User: The target is a bacterial HTH cro/C1-type domain-containing protein, a small helical domain, and the binder is an antibody Fv. How does the starting design sit on it? Here are the sequences, numbered straight along each chain.
Target: MQEIEQKYLYNISKNIKKFRENKEFSQEFLAEQVECSREFINRVENRKEDVSLKMLLKIAYFLEIQPQKFFDNVV
Starting design, H: then L: VH: QVQLVQSGAEVKKPGASVKVSCKASGYDFTDYNLHWVRQAPGQGLEWMGYIHAGKEFTEYNQKFKDRVTMTRDTSTSTVYMELSSLRSEDTAVYYCARLSLASGEDGYWGQGTLVTVSS VL: DVVMTQSPLSLPVTLGQPASISCRSSQSVVNDDGDSVLHWFQQRPGQSPRRLIYKASNRDSGVPDRFSGSGSGTDFTLKISRVEAEDVGVYYCSQSVNGKATFGGGTKVEIK

In silico complex, binder last:
């Protein structure tokens, strides 16, 4: 249970960073779009903070990425 | 399987405009930005800007801001770069590229389009 | 604009010997999440460019381990531990710390 949870939480955190960078968004710009602090985005990307499903869907919307892609393994 | 296929070479006179196309395939078109980079004969690379394929948001090199327009057509997965008021120093190979300037995702480049501006 | 200065402009190298290319930026290329947004591209004769190194030191897929990048802040180096014939070409550094890219002037590597 904990290993599968850690795997997908890791994938989500790394994919948020990857997809944000692919769109040339700074952490500050993404945070402004989804109405949170830059520090929250930074902590989520570094696995210091969990992201709620609602926030993940908001991030997916603004990045224009299908939500399921956030769960994909990061190379 | 990612491919970027550009339109063919063009010859233009000074003062004209050119519109180069770049057709993308092999990936989800709106997931990535497309960049334009040019290279004058015997010279280095010069970044011109990028376009969001989904939102059609653009970021241009200030040098070209008043002369360049980038657009896209999601139904054909094609990006366009139009450069107006051409001068002889705009003679170059123009590349489209799928790359992230900040992430580790692999980059893909089109074959290049030679634009020659001569009087 | 962030100006990227490469040296040397031309680098003749004996096959099998190391090569080193320097890139200096006019200002820090460290972004708000702490990454050095400095990349290295290779352009072989007659080909489109390809990226070799991203974020100063990370190799792209399929790039041989003889290529390595290092540096931080404003000073960066690309090293080729043993130059092979296929390494002939022009190498460019680039930065994009503020979402707008600039390239260095290039370094031509050739076998002497």
């Amino acid at each position: 249970m904990q290993e599968i949870e850690q795997k997908y939480l890791y994938n989500i955190s790394k994919n948020i960073k990857k997809f944000r960078e692919n769109k040339e968004f700074s952490q500050e710009f993404l945070a402004e779009q989804v109405e949170c602090s830059r520090e929250f985005i930074n902590r989520v990307e570094n696995r210091k903070e969990d992201v709620s499903l609602k926030m993940l869907l908001k991030i997916a919307y603004f990045l224009e990425i299908q939500p399921q892609k956030f769960f994909d393994n990061v190379v | 399987q990612v491919q970027l296929v550009q339109s063919g070479a063009e010859v233009k006179k000074p003062g004209a405009s050119v519109k180069v196309s770049c057709k993308a395939s092999g990936y989800d078109f709106t997931d990535y930005n497309l960049h334009w980079v040019r290279q004058a004969p015997g010279q280095g690379l010069e970044w011109m800007g990028y376009i969001h394929a989904g939102k059609e948001f653009t970021e241009y090199n200030q040098k070209f801001k008043d002369r360049v327009t980038m657009t896209r057509d999601t139904s054909t997965s094609t990006v366009y770069m139009e450069l107006s008021s051409l001068r002889s120093e705009d003679t170059a190979v123009y590349y489209c590229a799928r790359l992230s300037l900040a992430s580790g995702e692999d980059g893909y480049w089109g074959q290049g389009t030679l634009v020659t501006v001569s009087s | 604009d962030v100006v990227m200065t490469q040296s040397p402009l031309s680098l003749p190298v004996t096959l099998g010997q190391p090569a080193s290319i320097s890139c200096r930026s006019s200002q820090s290329v460290v972004n708000d999440d702490g990454d050095s947004v400095l990349h290295w591209f290779q352009q072989r004769p007659g080909q489109s460019p390809r990226r070799l190194i991203y974020k100063a030191s990370n190799r792209d897929s399929g790039v041989p381990d003889r290529f390595s990048g290092s540096g931080s802040g404003t000073d960066f180096t690309l090293k080729i531990s043993r130059v092979e014939a296929e390494d002939v070409g022009v190498y460019y550094c680039s930065q994009s710390v503020n979402g707008k890219a600039t390239f260095g002037g290039g370094t031509k590597v050739e076998i002497k």

Expert: The H: chain covers most of the site. H:N33 and H:H52 hydrogen-bond to the backbone of target K23, H:D28 and H:D31 form salt bridges with target K69, and H:K55 lies against target E64. In CDR-H3, H:S100 to H:E105 line target K18, E21, N22 and E24. The L: chain adds charge: L:D33 pairs with target K17 and R20, L:D35 with K17, and L:K55 with E21. Residues without a prefix are always the target's. Every structure and every effect on binding here is computed by a structure prediction model, not measured, so whether any mutant really binds is unknown.

User: Start with H:D28R/H:S103H, in CDR-H1 and CDR-H3. Categorise it: affinity-enhancing, affinity-reducing, or affinity-neutral.

Expert: Affinity-reducing by prediction, and by a large margin, so the starting design stays the current lead. There, H:D28 has its salt bridge with K69, and H:S103 packs against E21 and hydrogen-bonds to N22. The model finds no reliable pose for the mutant, so no new contacts can be read. One plausible reason is that H:D28R sets a positive charge where an acid had faced a lysine, but the two mutations can't be separated.

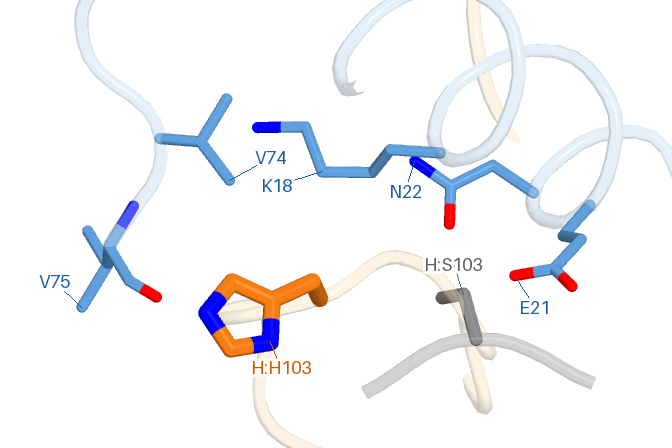
H:S103H laid onto the earlier design's pose, near target K18, E21 and N22, with the old side chain gray, the new one orange and the target's residues blue. These views use one predicted model apiece and draw its polar contacts as dashes; the text goes by what most predictions agree on, which may be fewer bonds.

User: Now L:D33T, in CDR-L1. Suppose it were present. Would this binder become a poorer binder of the target?

Expert: Yes, a much poorer one is predicted, and the current lead is unchanged. L:D33 pairs with both K17 and R20 and packs on Q27, although E21 and E45 are like charges nearby. With threonine, the model no longer places the complex dependably. This is a single mutation, so the drop belongs to it. The likely reason is that threonine has no charge to offer the two basic residues.

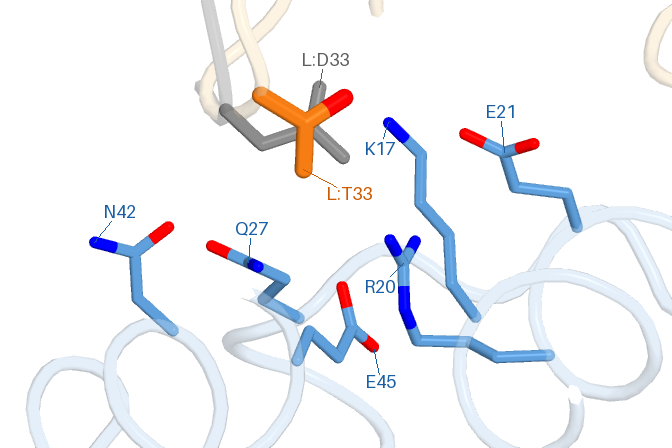
L:D33T, with target K17, R20, E21, Q27 and E45.

User: Next is H:K55R/H:F57R/L:N31E, two mutations in CDR-H2 and one in CDR-L1. Does binding survive it intact?

Expert: Yes, and it is predicted to improve, so all three mutations carry forward into a new current lead. H:K55 packed on E64 and hydrogen-bonded to it through its backbone. H:R55 has a salt bridge with E64, packs on Y61 and E64, and its side chain hydrogen-bonds to the backbone of Y61 and F62. H:F57 had no steady target contact, while H:R57 packs on F25 and F29. L:E31, like L:N31, touches nothing steadily. The new contacts of H:R55 with E64 and its neighbours are a reasonable explanation, but the credit stays shared.

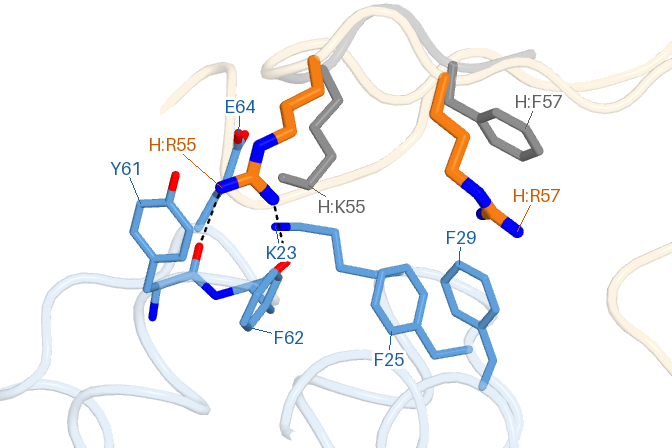
H:K55R and H:F57R, with target F25, F29, Y61, F62 and E64.

User: Take H:R57A/H:L101F/H:E105W, one mutation in CDR-H2 and two in CDR-H3. Is it expected to increase the affinity of the binder for the target?

Expert: No; a large decrease is expected, and the current lead stands. In the lead, H:R57 packs on F25 and F29, H:L101 packs on E24 with a backbone hydrogen bond to it, and H:E105 has a salt bridge with K18. The mutant gives no trustworthy pose. It removes the charges at H:57 and H:105 and adds aromatic bulk to CDR-H3, which may not suit so polar a surface. Which mutation matters most is unknown.

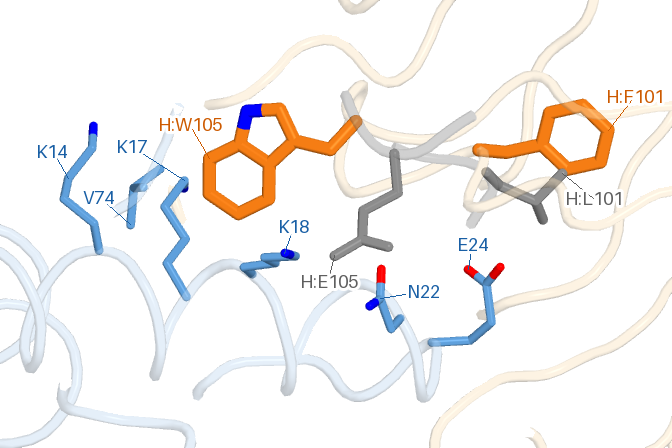
H:L101F and H:E105W, with target K17, K18, N22 and E24.

User: H:S100Q changes a single CDR-H3 residue. Does it leave binding unchanged?

Expert: No, binding is predicted to go down, and steeply, so H:S100 stays. Serine hydrogen-bonds to N22 and packs on it. Glutamine keeps the packing but not the hydrogen bond, while H:A102 gains packing on E21. Losing one hydrogen bond seems too little to explain so large a drop. The greater length of glutamine may be the problem, though the contacts don't prove it.

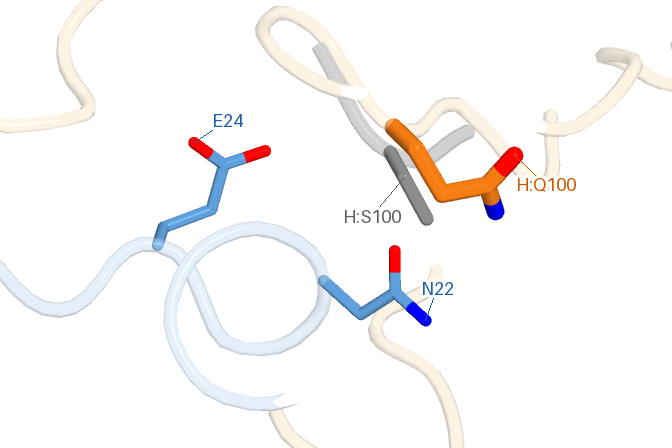
H:S100Q, with target N22 and E24.

User: What of H:D31Q/H:L101W, in CDR-H1 and CDR-H3? Could it cost the binder some of its grip on the target?

Expert: Yes, the predicted grip loosens greatly, and the current lead holds. H:D31 packs on I65 and has a salt bridge with K69. H:Q31 hydrogen-bonds to the backbone of E64 instead, and H:D28 loses its own salt bridge with K69. H:W101 packs on E21 and E24, but H:Y50 leaves E24 and H:N33 shifts its packing from K23 to E24. The lost charge pairing at K69 is a likely factor, with the share of H:L101W unresolved.

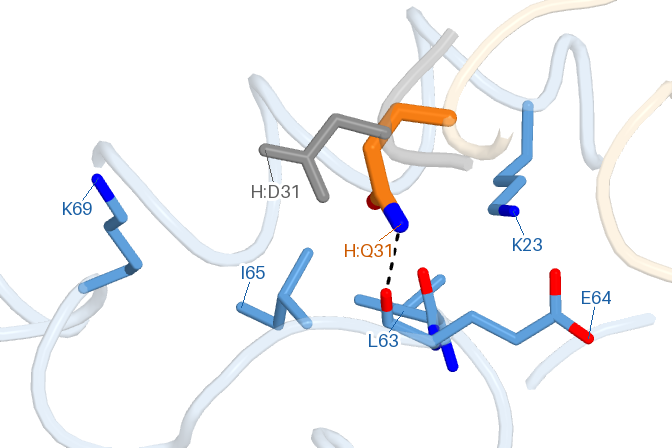
H:D31Q, with target K23, E64, I65 and K69.

User: Consider H:H52S, in CDR-H2. Categorise it: affinity-enhancing, affinity-reducing, or affinity-neutral.

Expert: Affinity-enhancing, according to the prediction, and H:S52 joins the current lead. H:H52 hydrogen-bonds to K23 and packs on K23 and E64, whereas H:S52 only grazes E64. In exchange, the side chain of H:R57 gains a hydrogen bond to the backbone of K23. Perhaps the smaller serine makes room for that arginine.

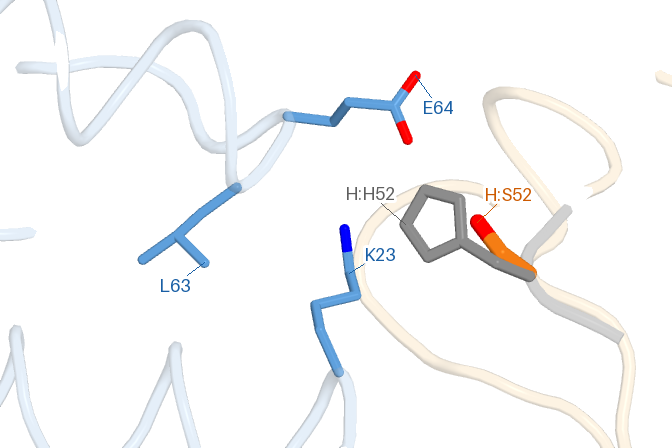
H:H52S, with target K23, L63 and E64.

User: H:G54L/L:G99Y replaces two glycines, in CDR-H2 and CDR-L3. Suppose it were present. Would this binder become a poorer binder of the target?

Expert: Yes, a far poorer one is predicted, and neither mutation is kept. The glycines make only marginal contact, H:G54 with E64 and L:G99 with E24. H:L54 packs on E64, and L:Y99 packs on E24, F25 and S26. Yet the backbone hydrogen bonds from H:T30 to K23 and from H:R55 to E64 disappear. The added bulk may disturb those polar contacts, but the pair can't be split.

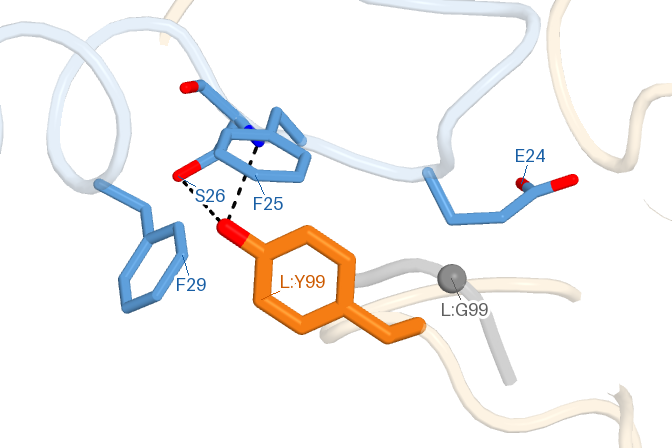
L:G99Y, with target E24, F25, S26 and F29.

User: Try H:S100G/H:G107A, both in CDR-H3. Does binding survive it intact?

Expert: Yes, intact by prediction: about as good as before, so the current lead keeps H:S100 and H:G107. H:G100 barely meets N22, having lost serine's hydrogen bond and packing. H:S103 also loses its hydrogen bond to N22, and H:L101 its backbone hydrogen bond to E24 and its packing there. H:A102 gains packing on K18, and H:A107, like H:G107, has no steady contact. The contacts don't explain why so many losses cost so little.

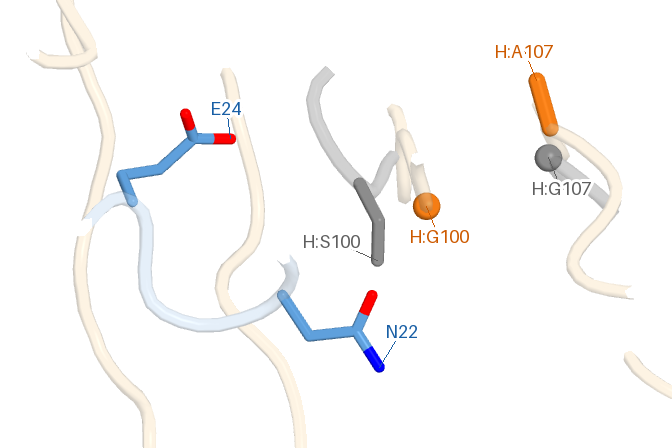
H:S100G and H:G107A, with target N22 and E24.

User: Now H:N33D/L:D32E, in CDR-H1 and CDR-L1. Is it expected to increase the affinity of the binder for the target?

Expert: No; a large decrease is expected, and the current lead is untouched. H:N33 packs on K23 and hydrogen-bonds to its backbone. L:D32 packs on Q27 and R38, its side chain hydrogen-bonds to the backbone of Q27 and E28, and its own backbone hydrogen-bonds to R38. The model can't settle the mutant into a dependable pose. L:E32 keeps the charge but is longer, which may spoil a close fit; the part played by H:N33D is unclear.

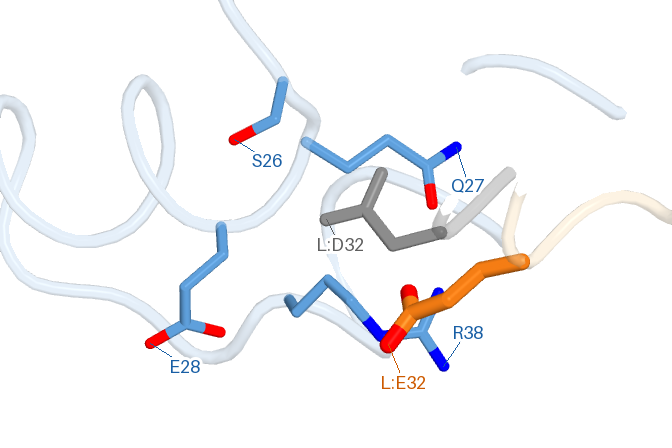
L:D32E laid onto the earlier design's pose, with target S26, Q27, E28 and R38.

User: H:D28W/H:E105R/L:D32N replaces three acids, in CDR-H1, CDR-H3 and CDR-L1. Does it leave binding unchanged?

Expert: No, binding is predicted to go down sharply, and the three acids stay in the current lead. H:W28 only brushes K69, where H:D28 has a salt bridge. H:E105 pairs with K18, but H:R105 sets like charge beside it. L:N32 still packs on R38 but loses the hydrogen bonds of L:D32. H:R57 also loses its hydrogen bond to the backbone of K23, while L:N98 gains hydrogen bonds to S26 and H:S52 one to K23. Removing acids that face lysines is a likely cause, shared among the mutations.

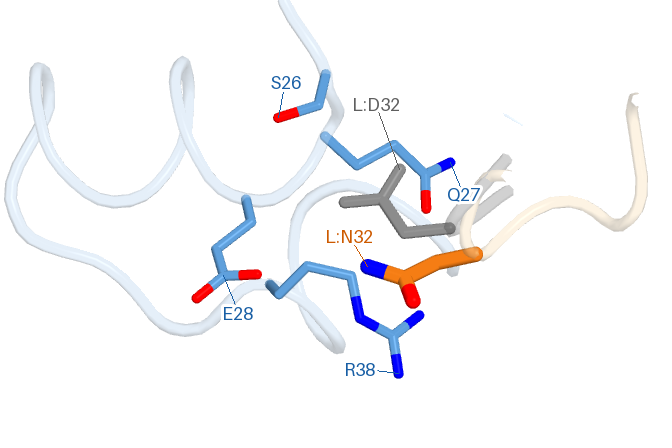
L:D32N, with target S26, Q27, E28 and R38.

User: H:E56G/L:A56V sits in CDR-H2 and CDR-L2. Could it cost the binder some of its grip on the target?

Expert: No, the grip is predicted to tighten, and both mutations enter the current lead. None of the four side chains, old or new, has a steady target contact. Elsewhere H:A102 gains packing on K18, while H:S100 loses its packing on N22 and H:L101 its backbone hydrogen bond to E24 and its packing there. These contacts don't explain the gain, and neither mutation can claim it alone.

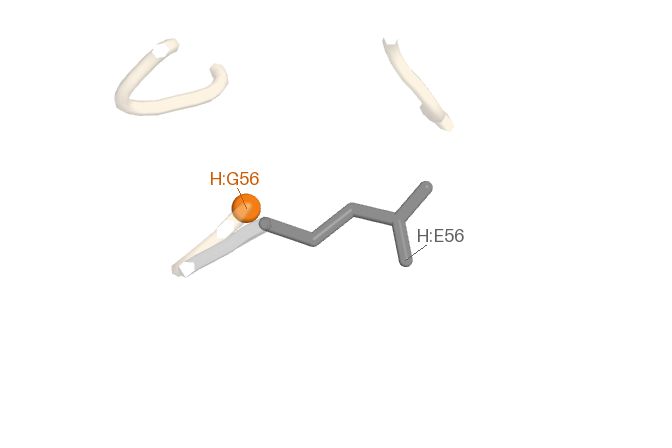
H:E56G, with no target residue close enough to be drawn.

User: Back in CDR-H2, there is H:S52E/H:R57Y. Categorise it: affinity-enhancing, affinity-reducing, or affinity-neutral.

Expert: Affinity-reducing, the model predicts, so H:S52 and H:R57 remain in the current lead. H:S52 hydrogen-bonds to E64, but H:E52 puts a second negative charge next to it. H:R57 packs on F25 and hydrogen-bonds to the backbone of K23, while H:Y57 holds nothing steadily. H:R55 also loses its contacts with Y61. H:L101 regains its contacts with E24, without rescuing the score. Repulsion between H:E52 and E64 probably contributes, alongside the loss of H:R57.

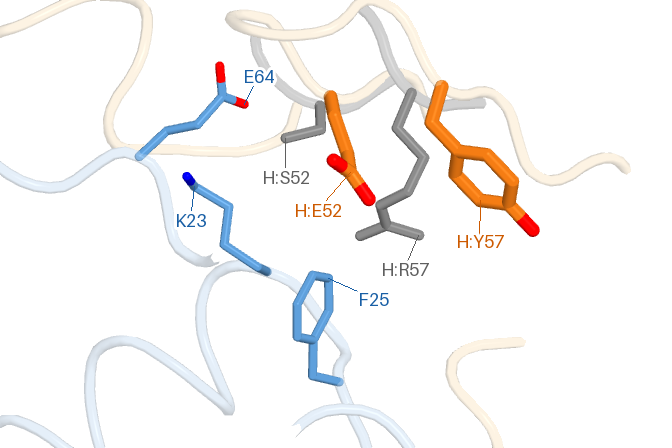
H:S52E and H:R57Y, with target K23, F25 and E64.

User: H:L101R is a single mutation in CDR-H3. Suppose it were present. Would this binder become a poorer binder of the target?

Expert: No, a better one is predicted, and H:R101 joins the current lead. H:L101 makes only light contact with E21 and N22. H:R101 forms salt bridges with both E21 and E24, packs on E21 and hydrogen-bonds to the backbone of F25, despite like charge near R20. H:H35 loses a hydrogen bond to E24. The likely reason is simple: a positive side chain suits two acids better than a greasy one does.

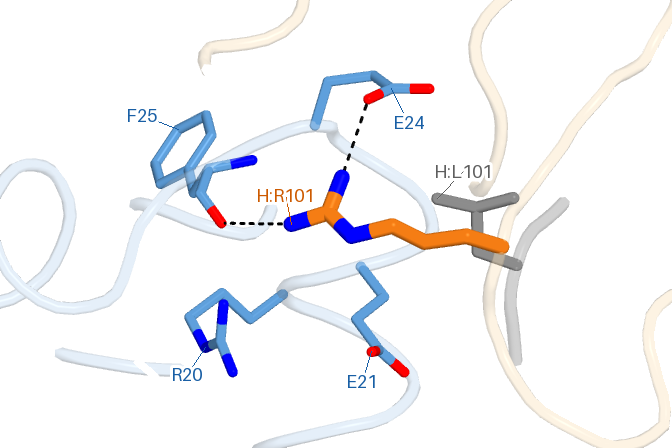
H:L101R, with target R20, E21, E24 and F25.

User: And H:E105S, also in CDR-H3? Does binding survive it intact?

Expert: Yes, intact by prediction, with no clear change, so the current lead keeps H:E105. The glutamate packs on K18 and N22 and has a salt bridge with K18. Serine gives those up but hydrogen-bonds to N22, and H:S52 gains a hydrogen bond to K23. Those new hydrogen bonds may offset the lost salt bridge.

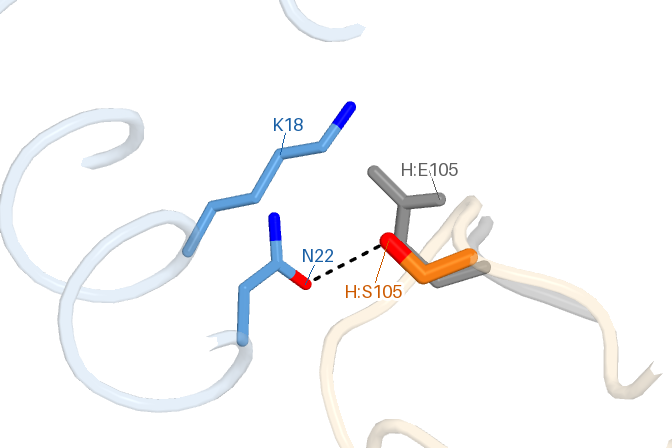
H:E105S, with target K18 and N22.

User: Which design is the best overall, and what does this target want from a binder?

Expert: The best is the current lead after H:L101R. It carries H:H52S, H:K55R, H:E56G, H:F57R, H:L101R, L:N31E and L:A56V, and is predicted to bind far better than the start.
Final design, H: then L: VH: QVQLVQSGAEVKKPGASVKVSCKASGYDFTDYNLHWVRQAPGQGLEWMGYISAGRGRTEYNQKFKDRVTMTRDTSTSTVYMELSSLRSEDTAVYYCARLSRASGEDGYWGQGTLVTVSS VL: DVVMTQSPLSLPVTLGQPASISCRSSQSVVEDDGDSVLHWFQQRPGQSPRRLIYKVSNRDSGVPDRFSGSGSGTDFTLKISRVEAEDVGVYYCSQSVNGKATFGGGTKVEIK

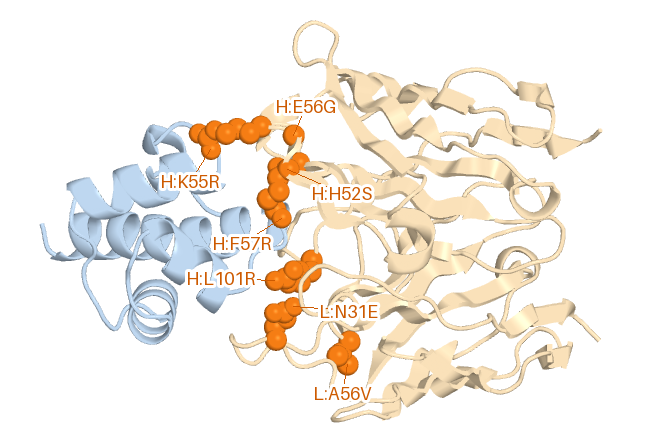
The whole final complex, target pale blue and binder pale orange, with the side chains that differ from the start as orange spheres.

The predictions favor matching charge to a patchwork surface. The clearest cases are single mutations: an acid at L:33 for K17 and R20, and arginine at H:101 for E21 and E24. Acids at H:28 and H:31 suit K69, and arginines at H:55 and H:57 suit the stretch around E64 and K23, though those positions were only changed in company. L:D32 and H:N33 also look worth keeping, with the same doubt.

Size matters too. Serine at H:52 is favored over histidine, and a small residue at H:100 over glutamine. Glycine at H:54 and L:99 seems safer than a bulky side chain, though those two were only tested together. At H:105 the acid is dispensable, since serine does about as well; tryptophan and arginine appear only in mutants that fall sharply.

What to avoid is like charge against like, such as an acid at H:52 beside E64, and extra contacts bought with bulk. The gain with H:E56G/L:A56V remains unexplained, so it offers no rule.